Target, a DUF484 family protein: MSNETSAAENIPEATGSGVTAEQVAAFLGANPDFFLDHQELLADLTLPHQSGEAVSLLERQVSVLRERSLHVNTKLGNLLENASKNDQLFEVTRTLVLTLLGAETVEQLAVAVCGTLLRQESVDACKLLLNDSRHSDSTDNLTVDANLDTIFAEVFRLQHTHCGQPEQEQMEILFGAKASDIKSTALCPILANGTPLGILAIGSEQSNYFNVNLDTLFLDFIGHVIAAALEGKLSR

Starting nanobody, numbered sequentially along the chain: QVQLVESGGGLVQVGGSLRLSCVVSGSLFGFAVIGWYRQAPGKRREMVADILNEASIRYAGSVKGRFTISRDNAKKTSYLQMNNVKPEDTGVYYCRLEQSGSYWGQGTQVTVSS

Modelled complex:
């Protein structure tokens, strides 16, 4: 639409300075019939490239309203998309928790968690690592290493999901043979009252898939659920 | 270690039904996500359905309402019931087990003829 004619102006203001655009806008908003009572002024107003001042002002108003409508529709579309993403995240979380409530062993926990996370399109690797080896040998979804709290000390110190690219030695502990294919990772510490129980590791072959804005609240929540479930099984 | 064996494929007429089976060995089947994928000639492999449990089942839009995925944890078997099949359902159907390594079966051919 045409960009310009400013309210400039400005004019007829019998008194000069001190009238702001905001004051004019407020006055016109509060007096919707103003131009009905000032038809001579309306006829004198000029907007670029429009026929007749009254017709030109109306065309400008229609253009402004159309732009507002487009803006609102865009915002509505974004809100609907975000709501859909949140619904999907909630369903994944709900079904996972229900499955974990039925798990009787740490291996069952690891399989359920990793299987659920690997359903996500961009997740290519997932493993639960335990900071204790008394329950079982390592499996496809479960690594047991008594030194995780030392090797990944920074992850446990942060006490929430950390995104980044660990050093190669750490990557091999996390993902084994897949380590060379993983280009981004998220590490969720599994803590019980500050005590390191383990790490939930997920990886993607896409670089920068995990970032600061990726849903760490979801992963942190899953970590808390795993910690609660693990406490009962590890203390056996 | 983990082995997945699909069966039940074959020739089926348009509008007919076919049931695919996938037997899984060497895993904690009851807690794993099991999926069915298919690949038509010249196309990439696509998800058809997957299941974690009765409350968590997904279907591709093209098969929703016609196909039903299920699992029997005692038999370590997943089933894909294909009803009202269409020519576009032709392809090789693969069973997938979601674990750390993602495991696939060898595939079973489904051919829909008129």
């Amino acid at each position: 639409m045409s960009n310009e004619t400013s309210a400039a102006e400005n004019i007829p203001e019998a008194t000069g300075s001190g009238v702001t655009a905001e004051q004019v806008a407020a006055f016109l908003g509060a007096n919707p019939d103003f131009f009905l009572d000032h038809q001579e002024l309306l006829a004198d107003l000029t907007l670029p490239h429009q026929s007749g001042e009254a017709v030109s002002l109306l065309e400008r108003q229609v253009s402004v309203l159309r732009e507002r409508s487009l803006h609102v529709n865009t915002k509505l579309g974004n809100l609907l998309e975000n709501a859909s993403k949140n619904d999907q995240l909630f369903e994944v979380t709900r079904t996972l928790v229900l499955t974990l409530l039925g798990a009787e062993t740490v291996e069952q926990l690891a399989v359920a968690v990793c299987g659920t996370l690997l359903r996500q399109e961009s997740v290519d690797a997932c493993k639960l690592l335990l900071n204790d080896s008394r329950h079982s040998d390592s499996t496809d979804n479960l690594t047991v290493d008594a030194n995780l709290d030392t090797i990944f000390a920074e992850v446990f110190r942060l006490q929430h999901t950390h995104c980044g690219q660990p050093e190669q030695e750490q990557m091999e502990i996390l993902f084994g043979a897949k380590a060379s294919d993983i280009k981004s990772t998220a590490l969720c510490p599994i803590l019980a009252n500050g005590t390191p129980l383990g790490i939930l590791a997920i990886g993607s072959e896409q670089s920068n898939y995990f970032n600061v804005n990726l849903d760490t609240l979801f992963l942190d929540f899953i970590g808390h659920v795993i910690a609660a479930a693990l406490e009962g099984k590890l203390s056996r | 270690q983990v082995q997945l064996v699909e069966s039940g494929g074959g020739l089926v007429q348009v509008g007919g039904s076919l049931r695919l089976s996938c037997v899984v060995s060497g895993s904690l089947f009851g807690f794993a996500v099991i999926g069915w994928y298919r690949q038509a000639p010249g196309k990439r492999r696509e998800m058809v359905a997957d299941i974690l449990n009765e409350a968590s089942i997904r279907y591709a839009g093209s098969v929703k309402g016609r196909f039903t995925i299920s699992r029997d944890n005692a038999k370590k078997t997943s089933y894909l019931q294909m009803n009202n099949v269409k020519p576009e359902d032709t392809g090789v159907y693969y069973c997938r087990l979601e674990q750390s390594g993602s495991y696939w079966g060898q595939g079973t051919q489904v051919t829909v003829s008129s």

All structures and outcomes here are computed predictions, and none has been confirmed by experiment.

## Step 1: L28R

With L28R in the binder's CDR1, the design ranks worse than the starting nanobody, which remains the template for further mutations. The leucine rests against E107, Q108 and V111 on a target helix. The arginine variant cannot be placed reliably on the target, so its contacts are unknown. A long, charged side chain is probably a poor substitute beside the nonpolar V111, even with the acidic E107 nearby.

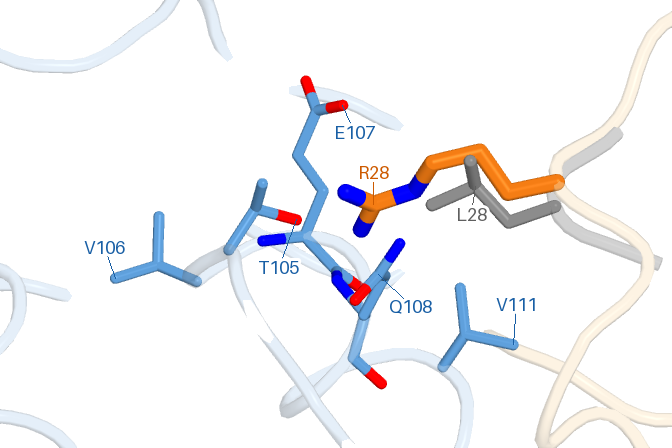
L28R laid onto the earlier design's pose near target E107, Q108 and V111, with the old side chain in gray, the new one in orange and target residues in blue. Throughout, dashed lines are the polar contacts of just the one model drawn; the description keeps to bonds found in a majority of the models.

## Step 2: S100A

S100A, in CDR3, leaves the ranking about the same and is not kept. The serine lies against target D140 and hydrogen bonds to its backbone, while its own backbone bonds to target K178. Alanine keeps only the packing against D140, and the hydrogen bond from binder Q99 to target N141 also disappears. These polar links seem to contribute little on balance.

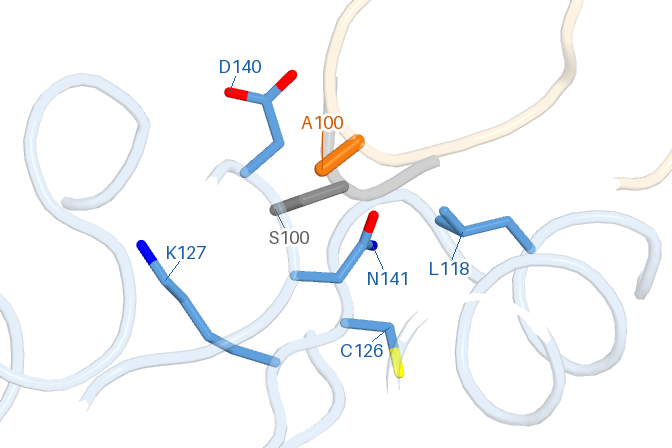
S100A with target C126, D140 and N141.

## Step 3: V33D

The modelled interface deteriorates with V33D in CDR1, so the template keeps its valine. That side chain sits against target G115 and R119, where the glycine leaves the helix surface exposed. Aspartate might be expected to pair with the arginine, but the variant has no dependable pose. One possible reason is the cost of burying a charge against the helix, especially as binder D50 already forms a salt bridge with R119.

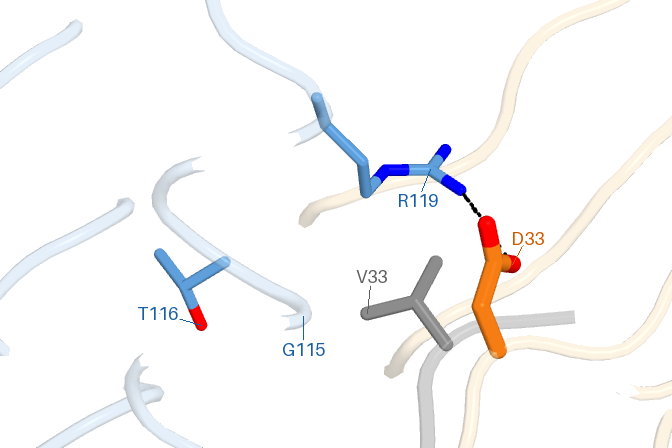
V33D beside target G115, T116 and R119.

## Step 4: S56Y

The CDR2 mutation S56Y ranks worse and is dropped. The small serine fits against target T95 and hydrogen bonds to target R119. With tyrosine, the prediction does not settle on a trustworthy arrangement. The ring may be too large for this spot, and it would carry the hydroxyl far from where serine holds it.

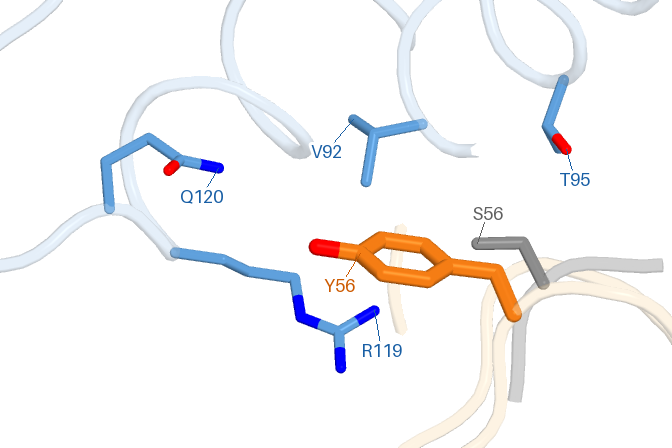
S56Y with target V92, T95, R119 and Q120.

## Step 5: V33N

V33N, in CDR1, ranks about level with the template, and valine stays. Asparagine preserves the packing against target G115 and R119 and adds a hydrogen bond to R119. Elsewhere, binder L52 reaches target T116, and the backbones of binder Q99 and S100 gain hydrogen bonds to target N141 and C126 respectively, while S100 loses its bond to target K178. These changes bring no net benefit. Asparagine is close to aspartate in size, which suggests that the trouble with V33D is its charge.

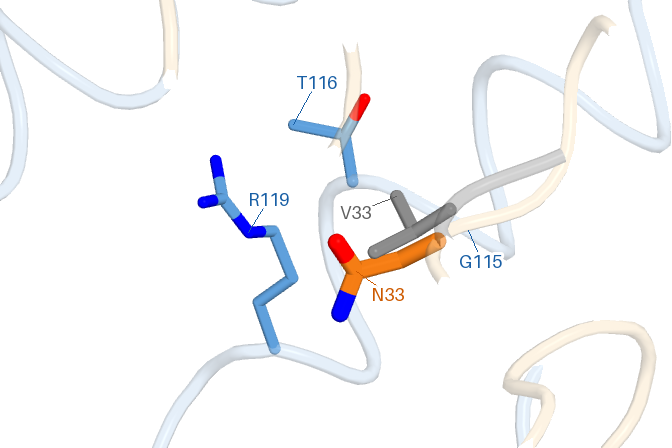
V33N beside target G115, T116 and R119.

## Step 6: F31L

F31L in CDR1 makes the modelled interface deteriorate and is not carried forward. The phenylalanine covers target G102, A103 and Q108, where a short loop joins neighbouring helices. The leucine variant's placement is too uncertain to read contacts from. Glycine and alanine tend to offer a shallow surface, which a flat ring may cover better than a smaller, branched side chain.

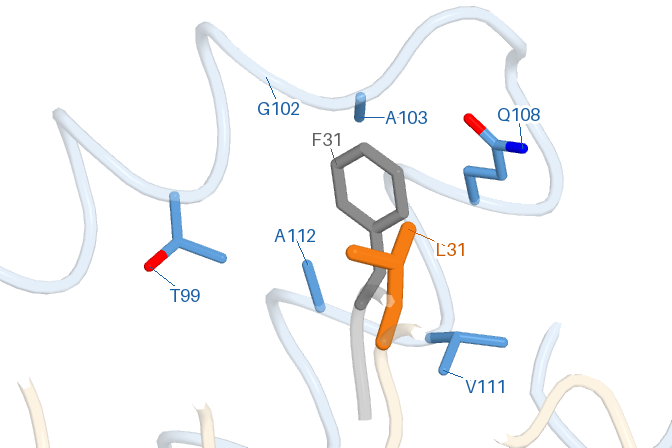
F31L among target T99, G102, A103, Q108 and A112.

## Step 7: F31Y

At the same position, F31Y also ranks worse, and the template is unchanged. Tyrosine retains the ring that lies over target G102, A103 and Q108, yet no reliable complex emerges, so an aromatic ring alone is not enough. Together with F31L, this suggests a close-fitting site that needs phenylalanine's shape and lacks either room or a partner for an added hydroxyl.

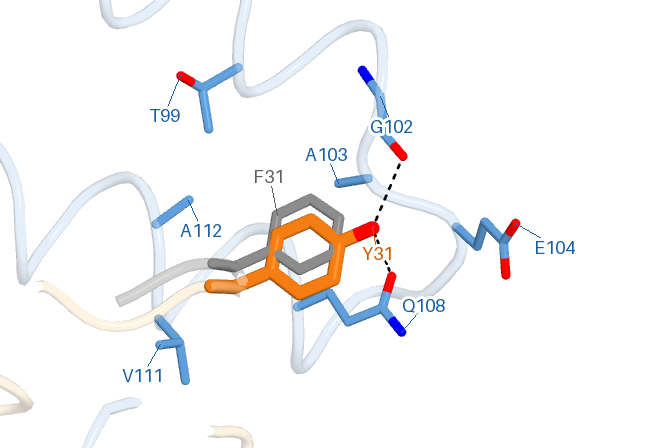
F31Y among target G102, A103, E104 and Q108.

## Step 8: L28I

The modelled interface improves with L28I in CDR1, and this variant becomes the template. Leucine touches target E107, Q108 and V111, whereas isoleucine keeps only E107 and Q108, so the contacts do not explain the gain. Isoleucine stays nonpolar, unlike the arginine tried earlier, and its branching near the backbone may suit the shape of the loop.

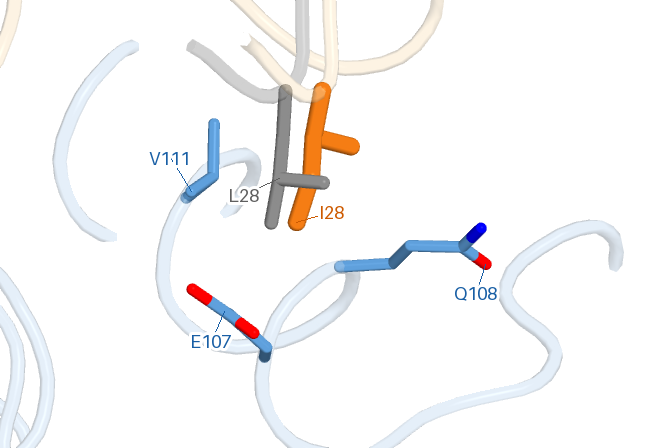
L28I next to target E107, Q108 and V111.

## Step 9: G101P

G101P, in CDR3, ranks better and joins L28I in the template. The glycine has no consistent contact with the target, while proline rests against D140 in a target loop. Proline also restricts a backbone that glycine leaves flexible. The gain could come from the new contact, a more ordered CDR3, or both.

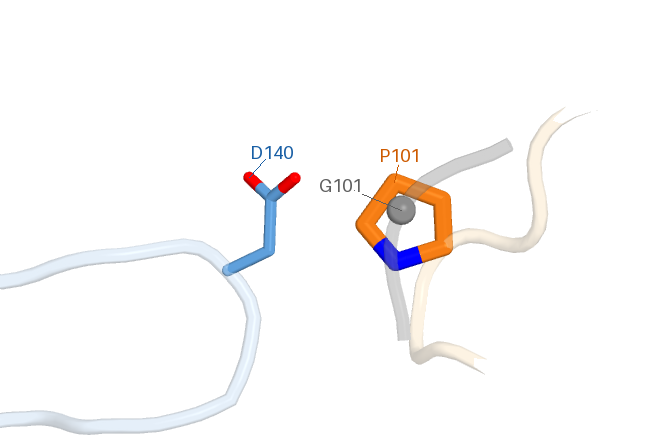
G101P with target D140.

## Step 10: R58N

The ranking hardly moves with R58N in CDR2, so the arginine is retained. In the template, binder R58 lies along target R119 and hydrogen bonds to its backbone, at the price of bringing positive charges together. The shorter asparagine only grazes R119. Relief from repulsion may roughly cancel the loss of packing and hydrogen bonding.

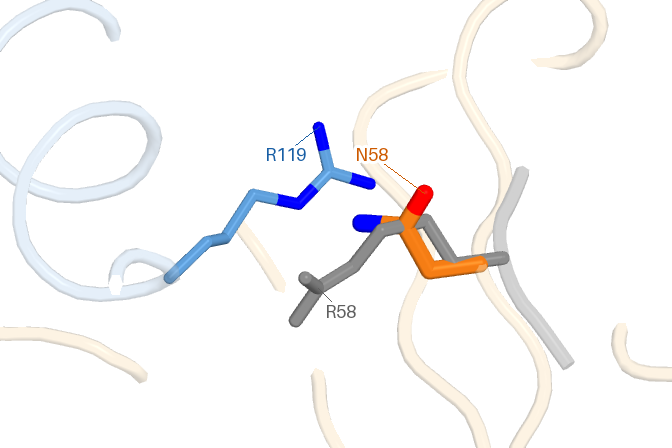
R58N beside target R119.

## Step 11: E98F

With E98F in CDR3, the modelled interface improves, and the template now carries L28I, G101P and E98F. The glutamate makes only marginal contact with target G115 and L118. Phenylalanine settles against target L118 and R119, plausibly because the leucine and the long hydrocarbon stem of the arginine offer a good surface for a ring. Binder P101 loses its contact with target D140 in the process, so any benefit the proline still gives may lie in loop shape.

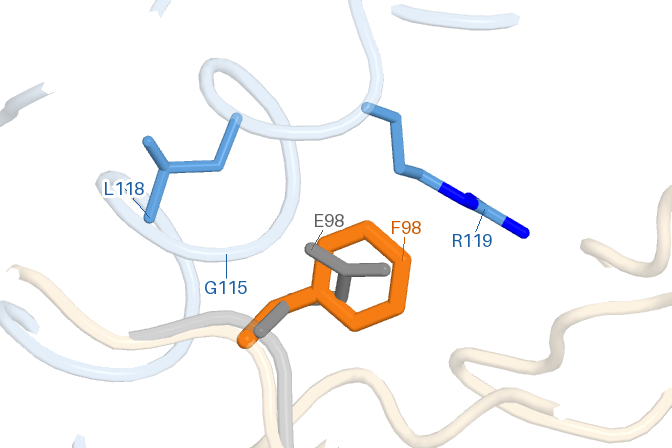
E98F with target G115, L118 and R119.

## Step 12: I57R

I57R in CDR2 makes no appreciable difference to the ranking and is left out. Both isoleucine and arginine scarcely reach target R119. A new positive charge might be expected to repel that residue, but the side chain is probably too peripheral for this to matter.

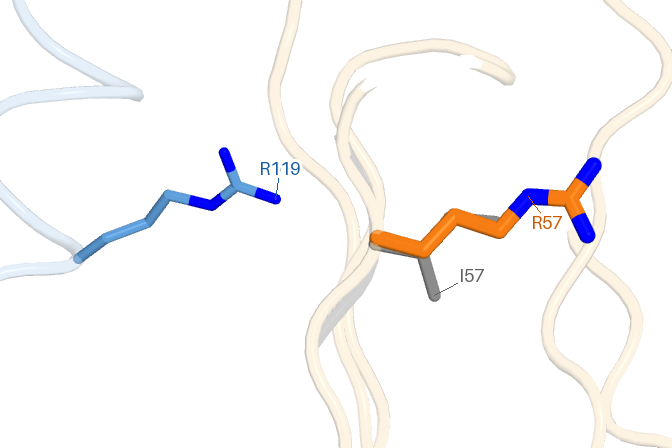
I57R and target R119.

## Step 13: I57T

With I57T at the same position, the modelled interface holds steady, and isoleucine stays. Threonine, like isoleucine, only brushes target R119. Nonpolar, charged and small polar side chains all rank alike here, which suggests that binder position 57 does little for the interface despite lying between S56 and R58.

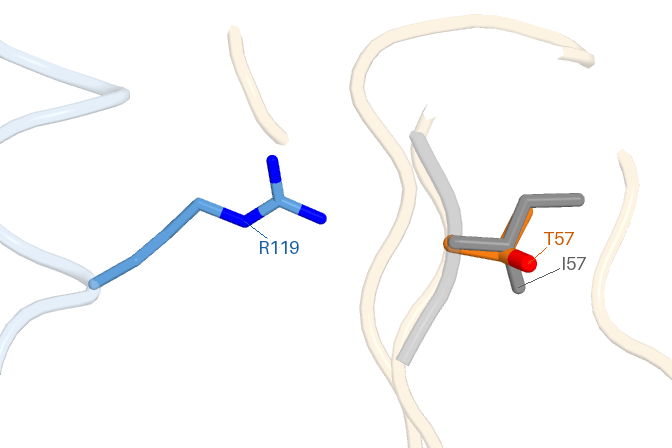
I57T and target R119.

## Step 14: Y103I

Y103I, at the end of CDR3, ranks about the same as the template and is not adopted. The tyrosine leans on target D140 and hydrogen bonds to it, while isoleucine makes no lasting contact with the target. As with S100A, interactions with this target loop appear to be dispensable.

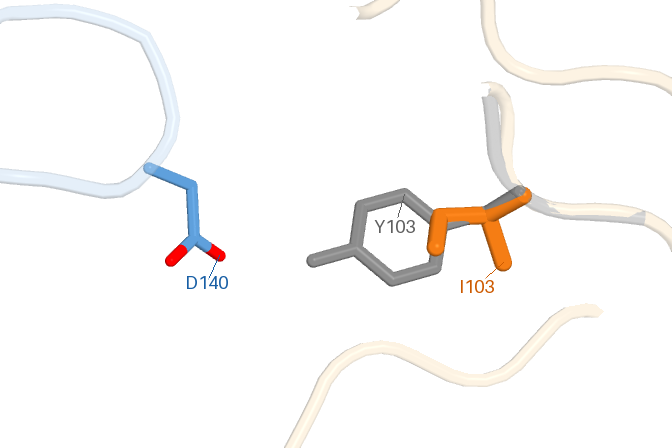
Y103I with target D140.

## Step 15: Y103F

The modelled interface is essentially unchanged by Y103F, so the template keeps tyrosine. Phenylalanine still rests against target D140 but lacks the hydroxyl needed for the hydrogen bond. Read alongside Y103I, this implies that neither the hydroxyl nor the ring matters much here. At binder position 31, by contrast, the same hydroxyl is enough to change the outcome.

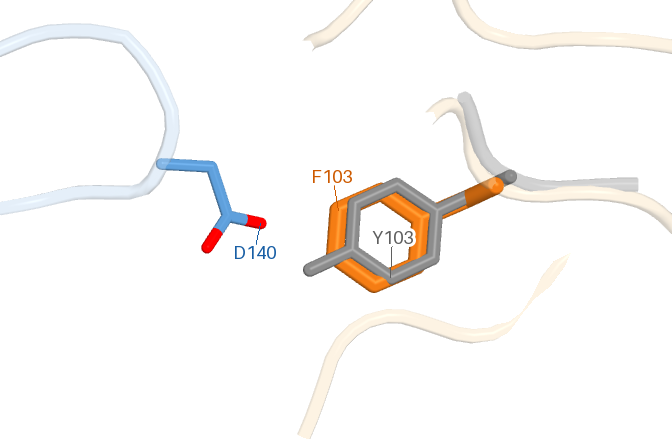
Y103F with target D140.

## Step 16: I51M

I51M, in CDR2, ranks neither better nor worse and is not kept. Either side chain has only a glancing contact with target R119. Elsewhere, binder F98 gains packing against target G115, while binder I28 loses touch with target Q108. These indirect shifts may offset each other or simply be too small to matter.

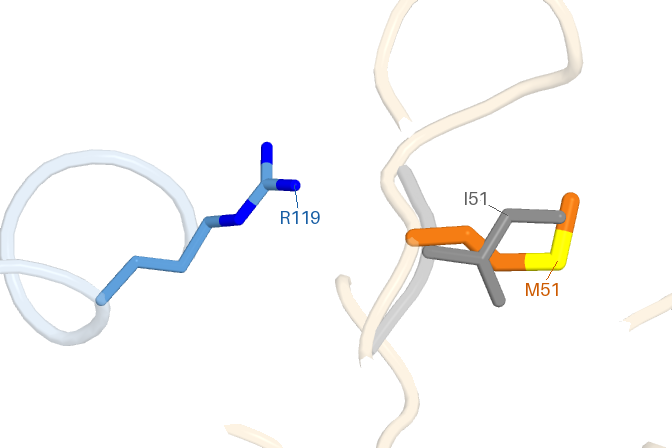
I51M and target R119.

## The resulting design

The best design combines L28I, E98F and G101P. It ranks far better than the starting nanobody, and its interface is predicted with confidence.

Final sequence: QVQLVESGGGLVQVGGSLRLSCVVSGSIFGFAVIGWYRQAPGKRREMVADILNEASIRYAGSVKGRFTISRDNAKKTSYLQMNNVKPEDTGVYYCRLFQSPSYWGQGTQVTVSS

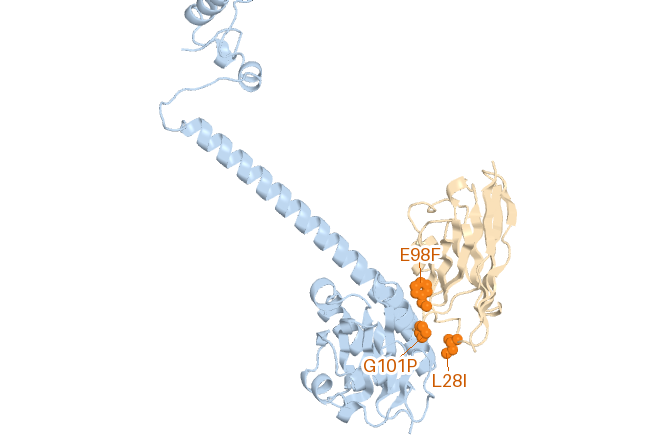
The whole final complex, with the target in pale blue, the binder in pale orange and the side chains of L28I, E98F and G101P as orange spheres.

## What this target wants from a binder

The predictions favor nonpolar side chains of the appropriate shape along the target's largely helical surface from T99 to R119. Binder position 31 prefers phenylalanine, which in the final model covers target T99, G102, A103, Q108 and A112. Position 28 does best with isoleucine against target E107 and Q108, and position 98 does better with phenylalanine than glutamate beside target L118 and R119. Position 33 accepts a compact, neutral residue, either valine or asparagine. Proline is favored over glycine at 101, possibly because it steadies CDR3.

Target R119 is the polar centre of the modelled interface, forming a salt bridge with binder D50 and hydrogen bonding with the small S56. Binder L52 and N53 engage target T99. D50, L52 and N53 are never mutated here, so the case for keeping them rests on their contacts alone.

The predictions disfavor arginine at binder position 28, leucine or tyrosine at 31, aspartate at 33 and the bulky tyrosine at 56. They are largely indifferent to the mutations tried at 51, 57, 58, 100 and 103, even where hydrogen bonds are lost. Overall, they favor close, uncharged packing against the helices over adding a charge simply because the target has an opposite one nearby.